Antibody Fv variants against the HicA toxin from Methanocella: mutations at the modelled interface

The target was HicA, the toxin of a toxin-antitoxin pair, from Methanocella; the sequence used may be one domain of it. The binder was an antibody Fv, made of a VH and a VL domain. Structures and outcomes alike are computer predictions, and no assay was run.

Target sequence: MTKQAPIEPQKLVKLLEKLGYVNKTTDGLHAIFQREGNVKSIMIQQTRDLTPALLKQVLIKVSDQTGVSINTLNDMLKEM

Starting binder: VH: QVQLQQPGTDLVKPGASVKLSCKASGYSFKGSVAHWVKQRPGQGLEWIGNILVWKDGTNQNEKFKNKATLTVDKSSSTAYMHLSSLTSEDSAVYYCAIVYNGPSYWGQGTTLTVSS VL: DIVMTQSQKFMSTSVGDRVSVTCKASQNVDSLLAWYQQKPGQSPKALIYSATNRASGVPDRFTGSGSGTDFTLTISDVQSEDLTEYFCEQHFSTPATFGGGTKLEIK

Here is the predicted structure of the unmutated complex.
């Protein structure tokens, strides 16, 4: 049984950049990422590690916005 | 508005190869993921794979690993699927689709007929 | 592979009725399920994404519900143009997979 630890926000930022997201704004505690020509975004709180539950919520949004499967996103994240 | 344009039909002989095209407009092609789906009469829909346009990275259904090769041409905003070693089992309608801000958008499909 | 099962291949209904099309996933797919409508000779049209969100331009009579493994597309006040085929699809896990389809027919 695999246990997931909280992850650093910087690791998720790197994943988003590999998927073509660009940082659009930073408002102190949060960074907003969007893909070119898209209106939907991903918000990352930069001051805390992401719990497994919060990470899952973010990856679901990324999957919805890109069509990339959760398994693929998790594999990409593990390689970092 | 998102548009995906595909040729309507293609007729090929067994053993040949074909390259199906999907021309995109009305959205940022470089920021997209293009999907390919096969539909045979009475067989439903089968996902073939996708391609991450900005890096040419692909994810494919293992069933189509040795059948289909996905590529893109960023300069013409066109996704391609190359099908090799065609048999009658490859006769189908092939769709391209993209996911853009949640919902997917589909081309009209290319009807491929493999006939001796 | 995650198997998507639509247990009813055909459903009879009348204009004005409420019908529910069901879809079961063999494993948890969270909310990463879509519903498509396909008319004869046409490509699939997205109705619902993320299990519950209507795609742009889709009438309010189409609603999606469920999460995990059990999903439902409900069509209230069925119109004659709704008497066609519906598919579910998951993209939680590669390969993405589709249900076998449910055709709504006139009673």
């Amino acid at each position: 049984m695999t246990k997931q630890a909280p992850i650093e926000p910087q690791k998720l930022v790197k994943l988003l950049e590999k998927l073509g997201y660009v940082n659009k704004t930073t408002d102190g505690l949060h960074a907003i990422f969007q893909r070119e020509g898209n209106v939907k975004s991903i918000m990352i709180q930069q001051t805390r590690d992401l719990t497994p539950a919060l990470l899952k919520q973010v990856l679901i949004k990324v999957s919805d916005q890109t069509g990339v499967s959760i398994n693929t996103l998790n594999d990409m994240l593990k390689e970092m | 508005q998102v548009q995906l344009q595909q040729p309507g039909t293609d007729l090929v002989k067994p053993g040949a190869s074909v390259k199906l095209s999907c021309k995109a407009s009305g959205y940022s092609f470089k920021g997209s993921v293009a999907h390919w789906v096969k539909q045979r009469p009475g067989q439903g829909l089968e996902w073939i794979g996708n391609i991450l346009v900005w890096k040419d990275g692909t994810n494919q259904n293992e069933k189509f690993k040795n059948k289909a090769t996905l590529t893109v041409d960023k300069s013409s905003s066109t996704a391609y699927m190359h099908l090799s070693s065609l048999t009658s089992e490859d006769s189908a309608v092939y769709y391209c689709a993209i996911v853009y801000n949640g919902p997917s958008y589909w081309g009209q499909g290319t009807t491929l007929t493999v006939s001796s | 592979d995650i198997v998507m099962t639509q247990s009813q291949k055909f459903m009879s209904t009348s204009v004005g009725d409420r019908v529910s099309v069901t879809c079961k996933a063999s494993q948890n797919v969270d909310s990463l399920l879509a519903w498509y409508q396909q008319k004869p000779g046409q490509s699939p049209k997205a109705l619902i994404y993320s299990a519950t969100n209507r795609a742009s331009g889709v009438p309010d009579r189409f609603t999606g519900s469920g999460s995990g493994t059990d999903f439902t597309l409900t069509i209230s006040d069925v119109q004659s143009e709704d008497l066609t085929e519906y598919f579910c699809e998951q993209h939680f896990s590669t390969p993405a997979t589709f249900g076998g389809g449910t055709k709504l027919e006139i009673k």

Residues are numbered sequentially along each chain, not by an antibody scheme. In the starting model, VH covered the target loop from Arg35 to Lys40. VH Gly31 in CDR-H1 made a backbone hydrogen bond to Arg35, and in CDR-H3 the side chains of Tyr100 and Asn101 bonded to the backbone of Gly37 and of Val39 and Lys40. VH Trp54 in CDR-H2 lay against Lys18 and Leu19, while VH Val99 met Thr66 and Gly67. VL covered the helical surface around Lys56, Ile60 and Ile70: Asp30 formed a salt bridge with Lys56, Leu32 sat against Ile60, Ser63 and Ile70, and Phe92 paired with Ile70 through the backbone. This design was the first reference, and each round was compared with the reference then standing.

The first round combined VH Ser28→Thr/Gly31→Tyr with VL Asp30→Tyr. Predicted binding was reduced, and the reference was kept. Ser28 had contacted target Glu36, including its backbone, Gly31 had bonded to Arg35, and Asp30 had paired with Lys56. None of the three replacements could be placed with confidence, so their new contacts are unknown. Loss of the negative charge facing Lys56 may have contributed.

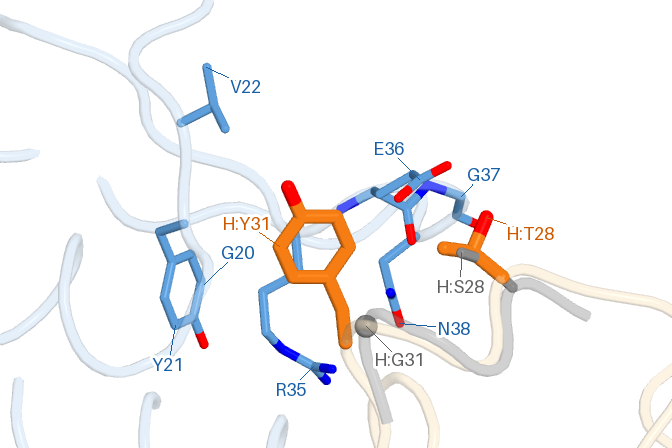
VH Gly31→Tyr and Ser28→Thr near target Arg35, Glu36 and Gly37, with the old side chains in gray, the new ones in orange and the target's residues in blue. Throughout, dashed lines are the polar contacts of just the one model drawn; the discussion ignores those that don't recur across predictions.

The next round carried VH Gly31→Ser/Asn50→Asp and VL Phe92→Glu. Predicted binding was essentially unchanged, so the reference stayed in place. VH Ser31 retained the backbone bond to Arg35, and VH Asp50, in CDR-H2, made no steady contact. VL Glu92, in CDR-L3, kept its pairing with Ile70 and added a salt bridge to Lys56. Elsewhere VH Asn59 gained a hydrogen bond to Thr72, while VL Leu32 lost its contact with Ser63. The new charge pair possibly offset the loss of an aromatic ring.

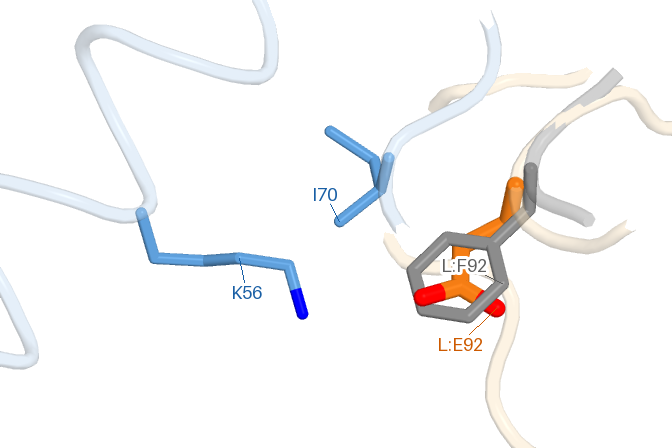
VL Phe92→Glu beside target Lys56 and Ile70.

VH Gly102→Thr was then tested with VL Tyr49→Phe/Ser50→Asn. The predicted effect was negative, and the reference did not change. Tyr49, a framework residue, had hydrogen-bonded to target Lys40, and Ser50 in CDR-L2 had bonded to Asp64; Gly102 in CDR-H3 had only brushed Lys40 and Asp64. The new side chains had no reliable placement. Phenylalanine lacks tyrosine's hydroxyl, so a lost bond to Lys40 is a plausible part of the cause.

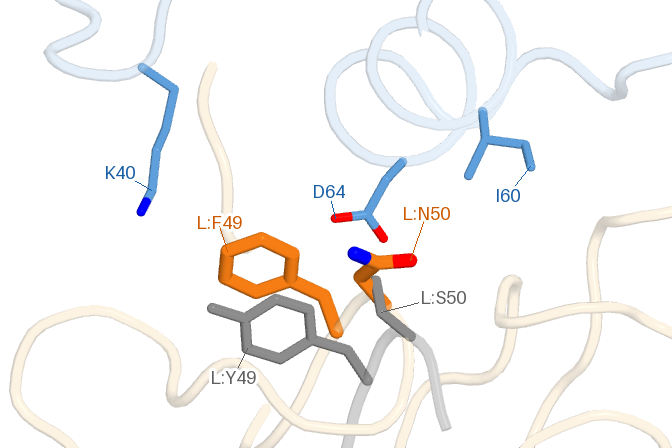
VL Ser50→Asn and Tyr49→Phe near target Lys40, Ile60 and Asp64.

VH Gly31→Tyr and VL Asp30→Tyr returned as a pair, without the change at VH 28. Predicted affinity was lower than the reference, which was retained. The fall therefore did not depend on VH Thr28. As before, the poses of both tyrosines were uncertain, leaving it open whether they replaced the Arg35 bond and the Lys56 salt bridge with anything useful.

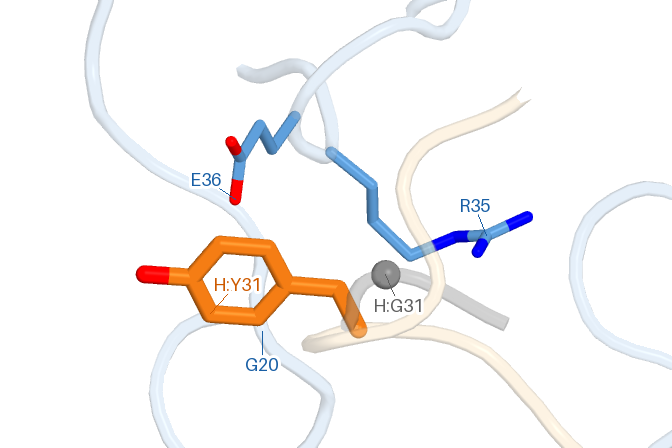
VH Gly31→Tyr near target Gly20, Arg35 and Glu36.

The same two mutations, VH Gly31→Tyr and VL Asp30→Tyr, were next joined by VL Ala96→Leu. Predicted binding was improved, and this triple mutant became the new reference. VH Tyr31 now lay against Leu19 and Gly20 while keeping its backbone bond to Arg35. VL Tyr30 exchanged the salt bridge for a hydrogen bond to Lys56 and kept contact with Ile60. VH Lys55 gained a salt bridge with Glu79. In CDR-H3, Tyr100 moved its bond from the backbone of Gly37 to that of Glu36, and Asn101 gained a bond to Arg35 but lost one to Val39; VH His35 also lost its contact with Gly67. Only Leu96 separated this variant from the preceding pair, so it made the difference in that setting. It had no steady target contact, which suggests an indirect effect.

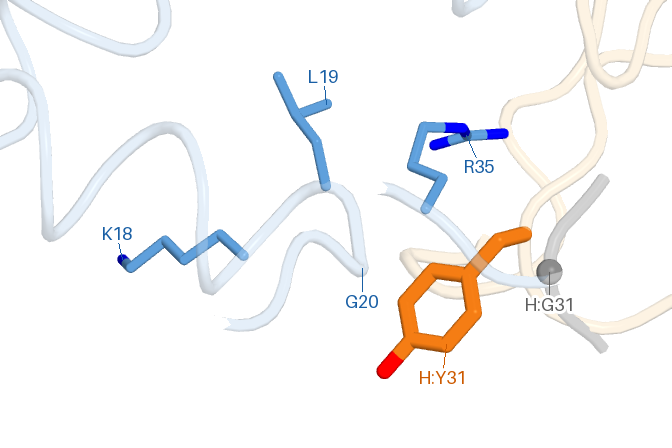
VH Gly31→Tyr near target Lys18, Leu19, Gly20 and Arg35.

Three VH mutations followed on this reference: Ser28→Arg/His35→Arg/Leu52→Val. Predicted binding was reduced, and the reference was kept. Arg28 formed a salt bridge with Glu36, and Arg35 bonded to the backbone of Gly67, where the original residues had made only marginal contact. Val52, in CDR-H2, lost the slight contacts of Leu52 with Val68, Thr72 and Met76. The smaller side chain may have cost some apolar contact, but the gained polar contacts leave the result largely unexplained.

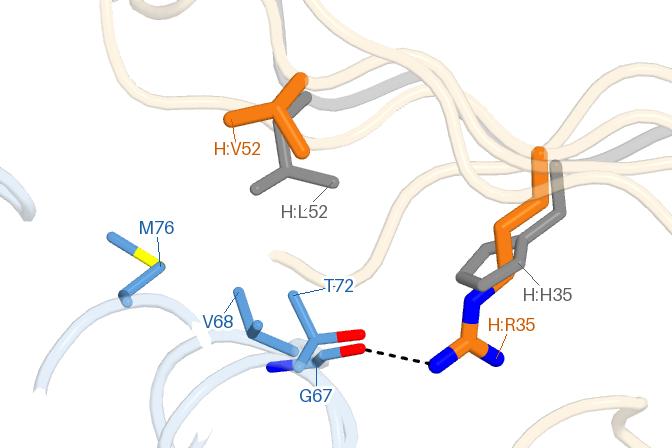
VH Leu52→Val and His35→Arg near target Gly67, Val68, Thr72 and Met76.

VH Tyr31→Ser/Asn101→Ile was combined with VL Leu32→Met. Predicted affinity was much lower, and the reference remained. Tyr31 had covered Leu19 and Gly20. Asn101 had bonded to Arg35 and to the backbone of Glu36, and VL Leu32 had rested against Ile60, Ser63, Asp64 and Ile70. No replacement was placed confidently. Serine is too small to supply tyrosine's surface and isoleucine cannot hydrogen-bond through its side chain, so either change could have contributed.

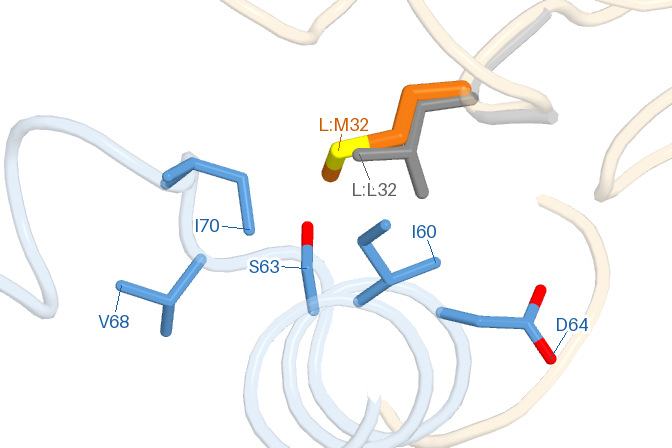
VL Leu32→Met near target Ile60, Ser63, Asp64, Val68 and Ile70.

VH Trp54→Tyr was tried with VL Tyr30→Asp/Thr94→Gln. The predicted effect was strongly negative, and the reference was unchanged. Trp54 had contacted Leu19 and bonded to the backbone of Lys18. VL Tyr30 had held Lys56 and Ile60, and Thr94 in CDR-L3 had bonded to Asn71 through both backbone and side chain. The model gave no dependable positions for the new residues. Tyrosine offers less aromatic surface than tryptophan, one possible contributor among three changes.

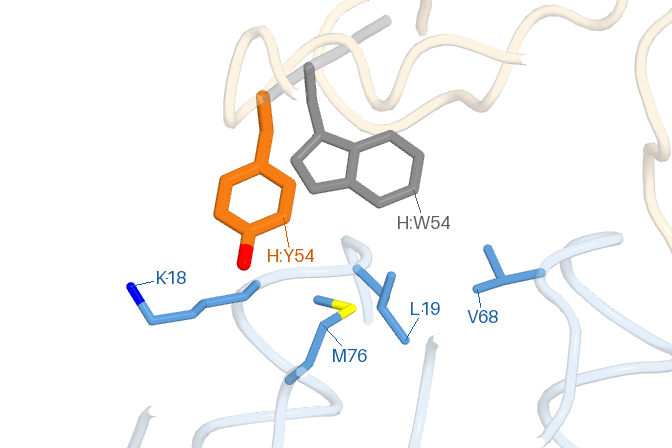
VH Trp54→Tyr near target Lys18, Leu19, Val68 and Met76.

VH Ala34→Met and VL His91→Lys were introduced together. Predicted binding was greatly improved, and the double mutant was adopted as the reference. The contacts do not account for this gain. Met34, in CDR-H1, had no steady target contact, and Lys91, in CDR-L3, made only slight contact with Ser63 and Ser69. Moreover, VH Tyr100 lost its bond to Glu36, and VH Asn101 lost those to Arg35 and Glu36. The two mutations were not tested apart, so their shares are unknown.

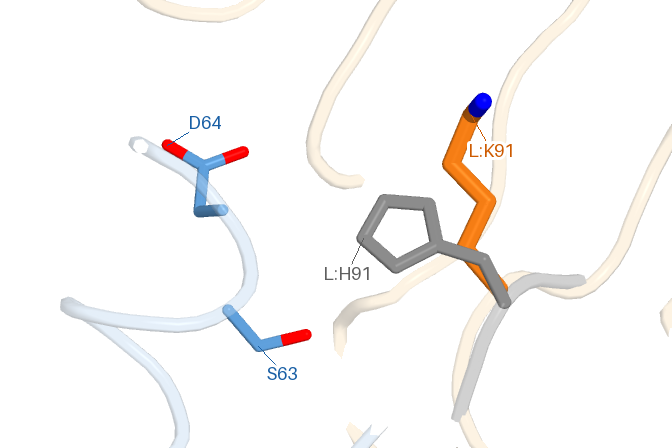
VL His91→Lys near target Ser63 and Asp64.

VH Gly102→Val was paired with VL Tyr30→Phe/Ser50→Arg. Predicted binding was greatly reduced, so the reference was retained. Val102 touched Asp64, Phe30 reached Met1, Lys56 and Ile60, and Arg50 formed a salt bridge with Asp64. Despite these additions, Phe30 lacked the hydrogen bond to Lys56, and VL Tyr49 lost its bond to Lys40. Losing polar contact with two lysines may have outweighed the gains.

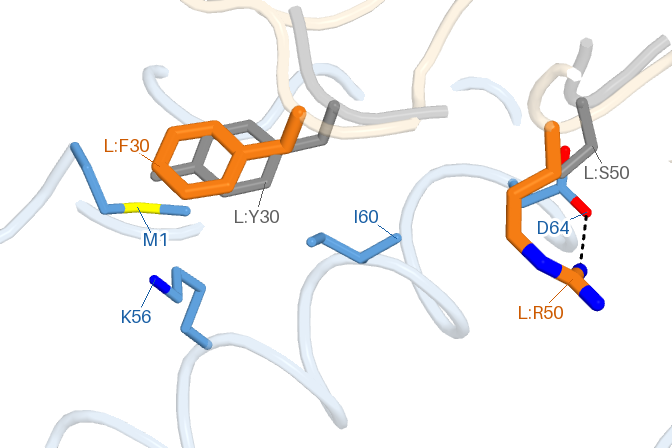
VL Tyr30→Phe and Ser50→Arg near target Met1, Lys56, Ile60 and Asp64.

VH Tyr31→Phe/Val99→Tyr was examined with VL Lys91→Asp. Predicted affinity was far lower, and the reference was kept. In the reference, Tyr31 contacted Lys18, Leu19 and Gly20, Val99 contacted Thr66 and Gly67, and VL Lys91 lay lightly by Ser63 and Ser69. The replacements could not be located confidently. Reversing the charge at VL 91, near target Asp64, might have been unfavorable, but the bundle does not isolate it.

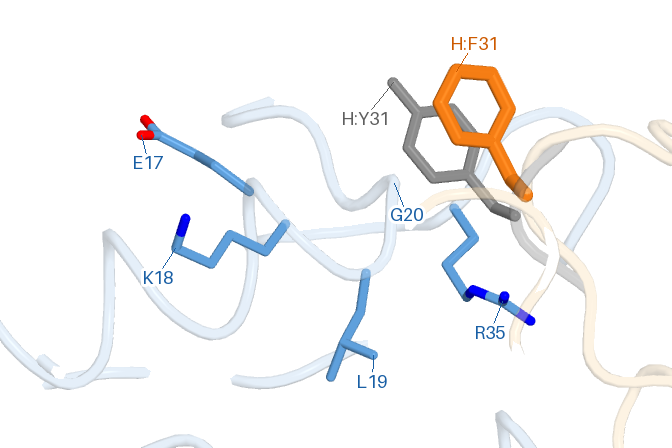
VH Tyr31→Phe near target Glu17, Lys18, Leu19, Gly20 and Arg35.

VH Tyr31→Phe was next combined with VL Ser93→Gly alone. The predicted effect was again strongly negative, and the reference stood. Here Phe31 was clearly modelled: it kept Leu19, Gly20 and the backbone bond to Arg35, losing only its contact with Lys18. VL Gly93 remained lightly against Ser69 and Asn71, as Ser93 had. So small a change in contacts does not explain so large a fall.

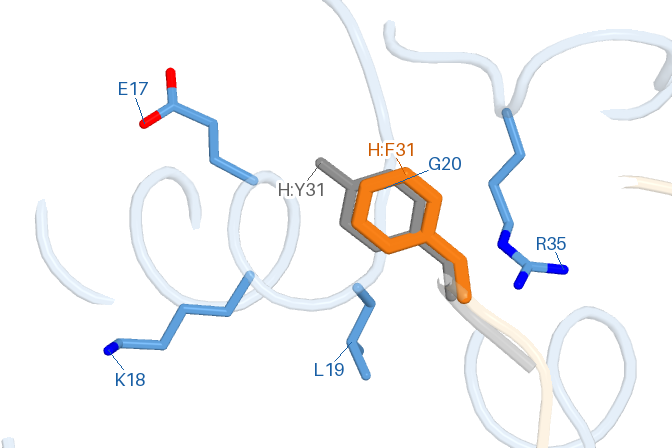
VH Tyr31→Phe near target Glu17, Lys18, Leu19, Gly20 and Arg35, in the variant without the VH 99 change.

VH Val99→Tyr/Tyr100→Thr was tested with VL Thr94→Gly. Predicted binding dropped sharply, and the reference was not replaced. Val99 had sat against Thr66 and Gly67, Tyr100 had bonded to the backbone of Gly37, and VL Thr94 had bonded twice to Asn71. The mutated residues lacked a trustworthy pose. Glycine has no side chain with which to restore threonine's side-chain bond, a likely but unseparated cost.

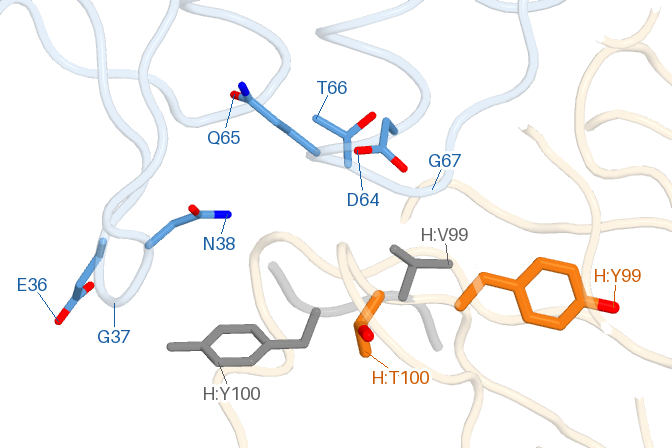
VH Val99→Tyr and Tyr100→Thr near target Glu36, Gly37, Asn38, Asp64, Gln65, Thr66 and Gly67.

VH Leu52→Ile came with VL Ser50→Gly/Phe92→Asp. Predicted binding was reduced, though less severely than in the preceding round, and the reference was kept. VH Ile52 still just reached Thr72, VL Gly50 gained a backbone bond to Asp64, and VH Trp54 gained contact with Lys18. VL Asp92 kept the backbone pairing with Ile70 but lost the side-chain contact. Replacing an aromatic ring with a small charged group beside isoleucine probably contributed.

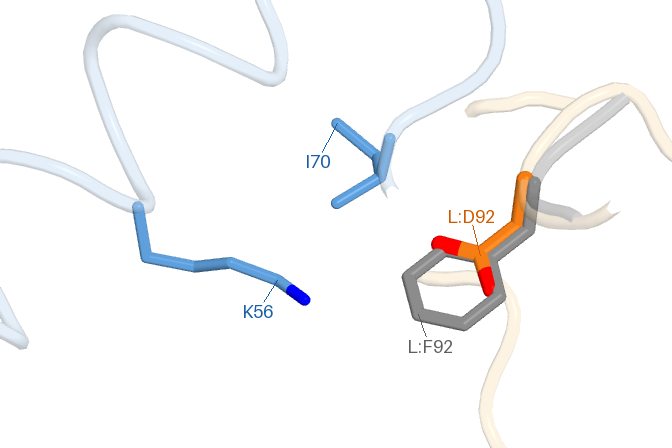
VL Phe92→Asp near target Lys56 and Ile70.

VH Tyr31→Arg/Tyr100→Arg placed two arginines in VH. Predicted affinity was much lower, and the reference remained. Tyr31 had covered Lys18, Leu19 and Gly20 and bonded to Arg35 through its backbone; Tyr100 had bonded to the backbone of Gly37. Neither arginine was confidently positioned. Added positive charge near Lys18 and Arg35 may have been repulsive.

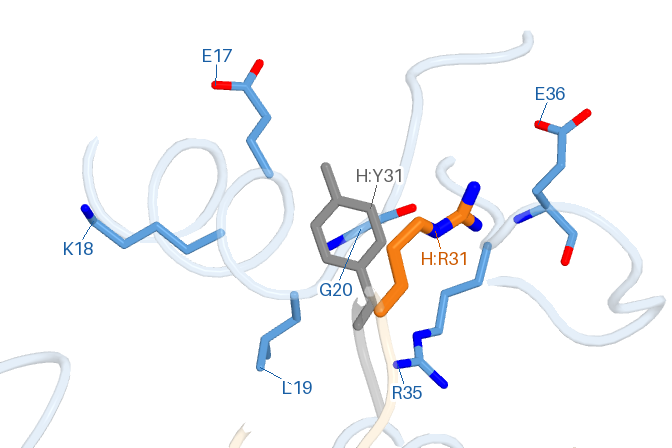
VH Tyr31→Arg near target Glu17, Lys18, Leu19, Gly20, Arg35 and Glu36.

VH Asn101→Trp was combined with VL Leu32→Met. The predicted effect was strongly negative, leaving the reference as it was. Asn101 had contacted Asn38, and VL Leu32 had rested against Ile60, Ser63, Asp64 and Ile70. Neither new side chain had a reliable pose. Tryptophan is far bulkier than asparagine and may have fitted poorly, although the VL change could also have mattered.

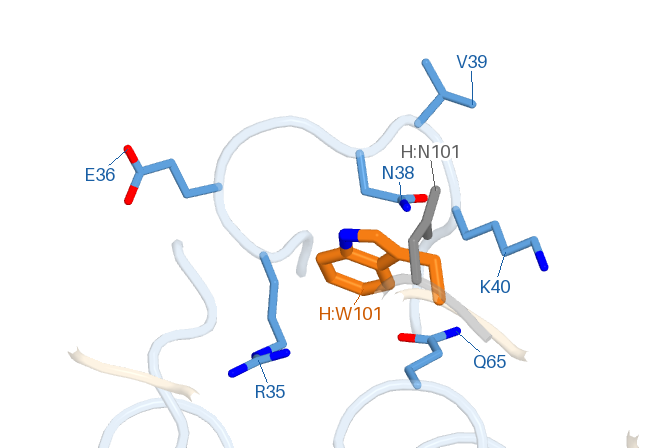
VH Asn101→Trp near target Arg35, Glu36, Asn38, Val39, Lys40 and Gln65.

VH Gly102→Ala was tried with VL Tyr49→Lys/Thr94→Tyr. Predicted binding was greatly reduced, and the reference was retained. Gly102 had made slight contact with Lys40, Asp64 and Gln65, VL Tyr49 had bonded to Lys40, and VL Thr94 had bonded to Asn71. The new contacts could not be resolved. A lysine at VL 49 would put like charges near each other at target Lys40, a plausible penalty.

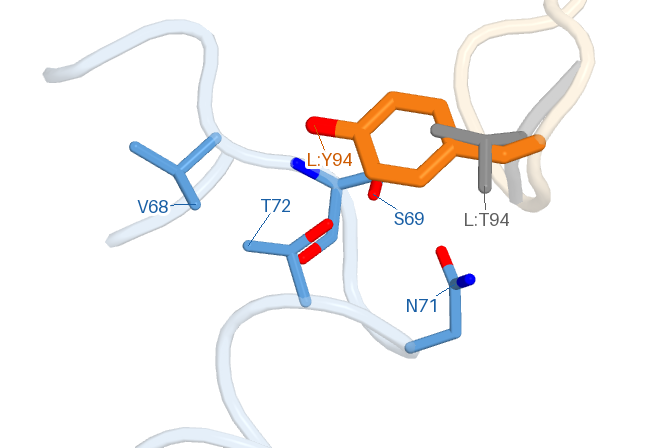
VL Thr94→Tyr near target Val68, Ser69, Asn71 and Thr72.

The best-ranked design overall was the reference set by VH Ala34→Met and VL His91→Lys. It also carried VH Gly31→Tyr and VL Asp30→Tyr/Ala96→Leu, and its predicted binding was far better than that of the starting design.

Final binder: VH: QVQLQQPGTDLVKPGASVKLSCKASGYSFKYSVMHWVKQRPGQGLEWIGNILVWKDGTNQNEKFKNKATLTVDKSSSTAYMHLSSLTSEDSAVYYCAIVYNGPSYWGQGTTLTVSS VL: DIVMTQSQKFMSTSVGDRVSVTCKASQNVYSLLAWYQQKPGQSPKALIYSATNRASGVPDRFTGSGSGTDFTLTISDVQSEDLTEYFCEQKFSTPLTFGGGTKLEIK

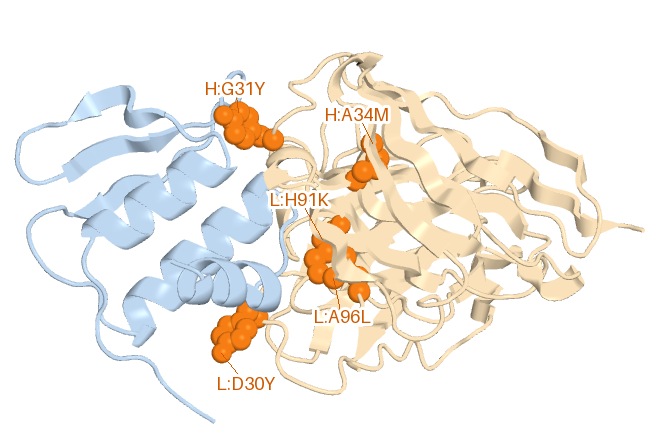
The whole final complex, with the target in pale blue, the binder in pale orange and the side chains that differ from the start as orange spheres.

For this target, the predictions favored a VH with aromatic residues at 31 and 54, facing Leu19 and its neighbors. Tyr31 was favored alongside VL Tyr30 and Leu96; without Leu96, the tyrosine pair fared worse than the start. Later Ser, Phe and Arg variants at VH 31 all scored lower, but always with other mutations. In CDR-H3, the predictions favored keeping compact, apolar Val99 against Thr66 and Gly67, Tyr100 for the backbone of Gly37, polar Asn101 beside Asn38, and small Gly102. Every bundle altering these positions lost predicted binding, so the individual costs remain uncertain.

On VL, the favored pattern was Tyr30 for Lys56 and Ile60, apolar Leu32 for the Ile60 and Ile70 surface, Tyr49 for Lys40, and Thr94 for Asn71. An aromatic at VL 92 suited Ile70, though glutamate there was tolerated in the starting background. VH Met34 and VL Lys91 were favored as a pair, for reasons the contacts do not show. The predictions advise against adding positive charge near Lys18, Arg35 or Lys40, and against giving up the polar groups that meet Lys40, Lys56 and Asn71. They also caution that an extra salt bridge, such as those to Glu36 or Asp64, did not ensure stronger predicted binding.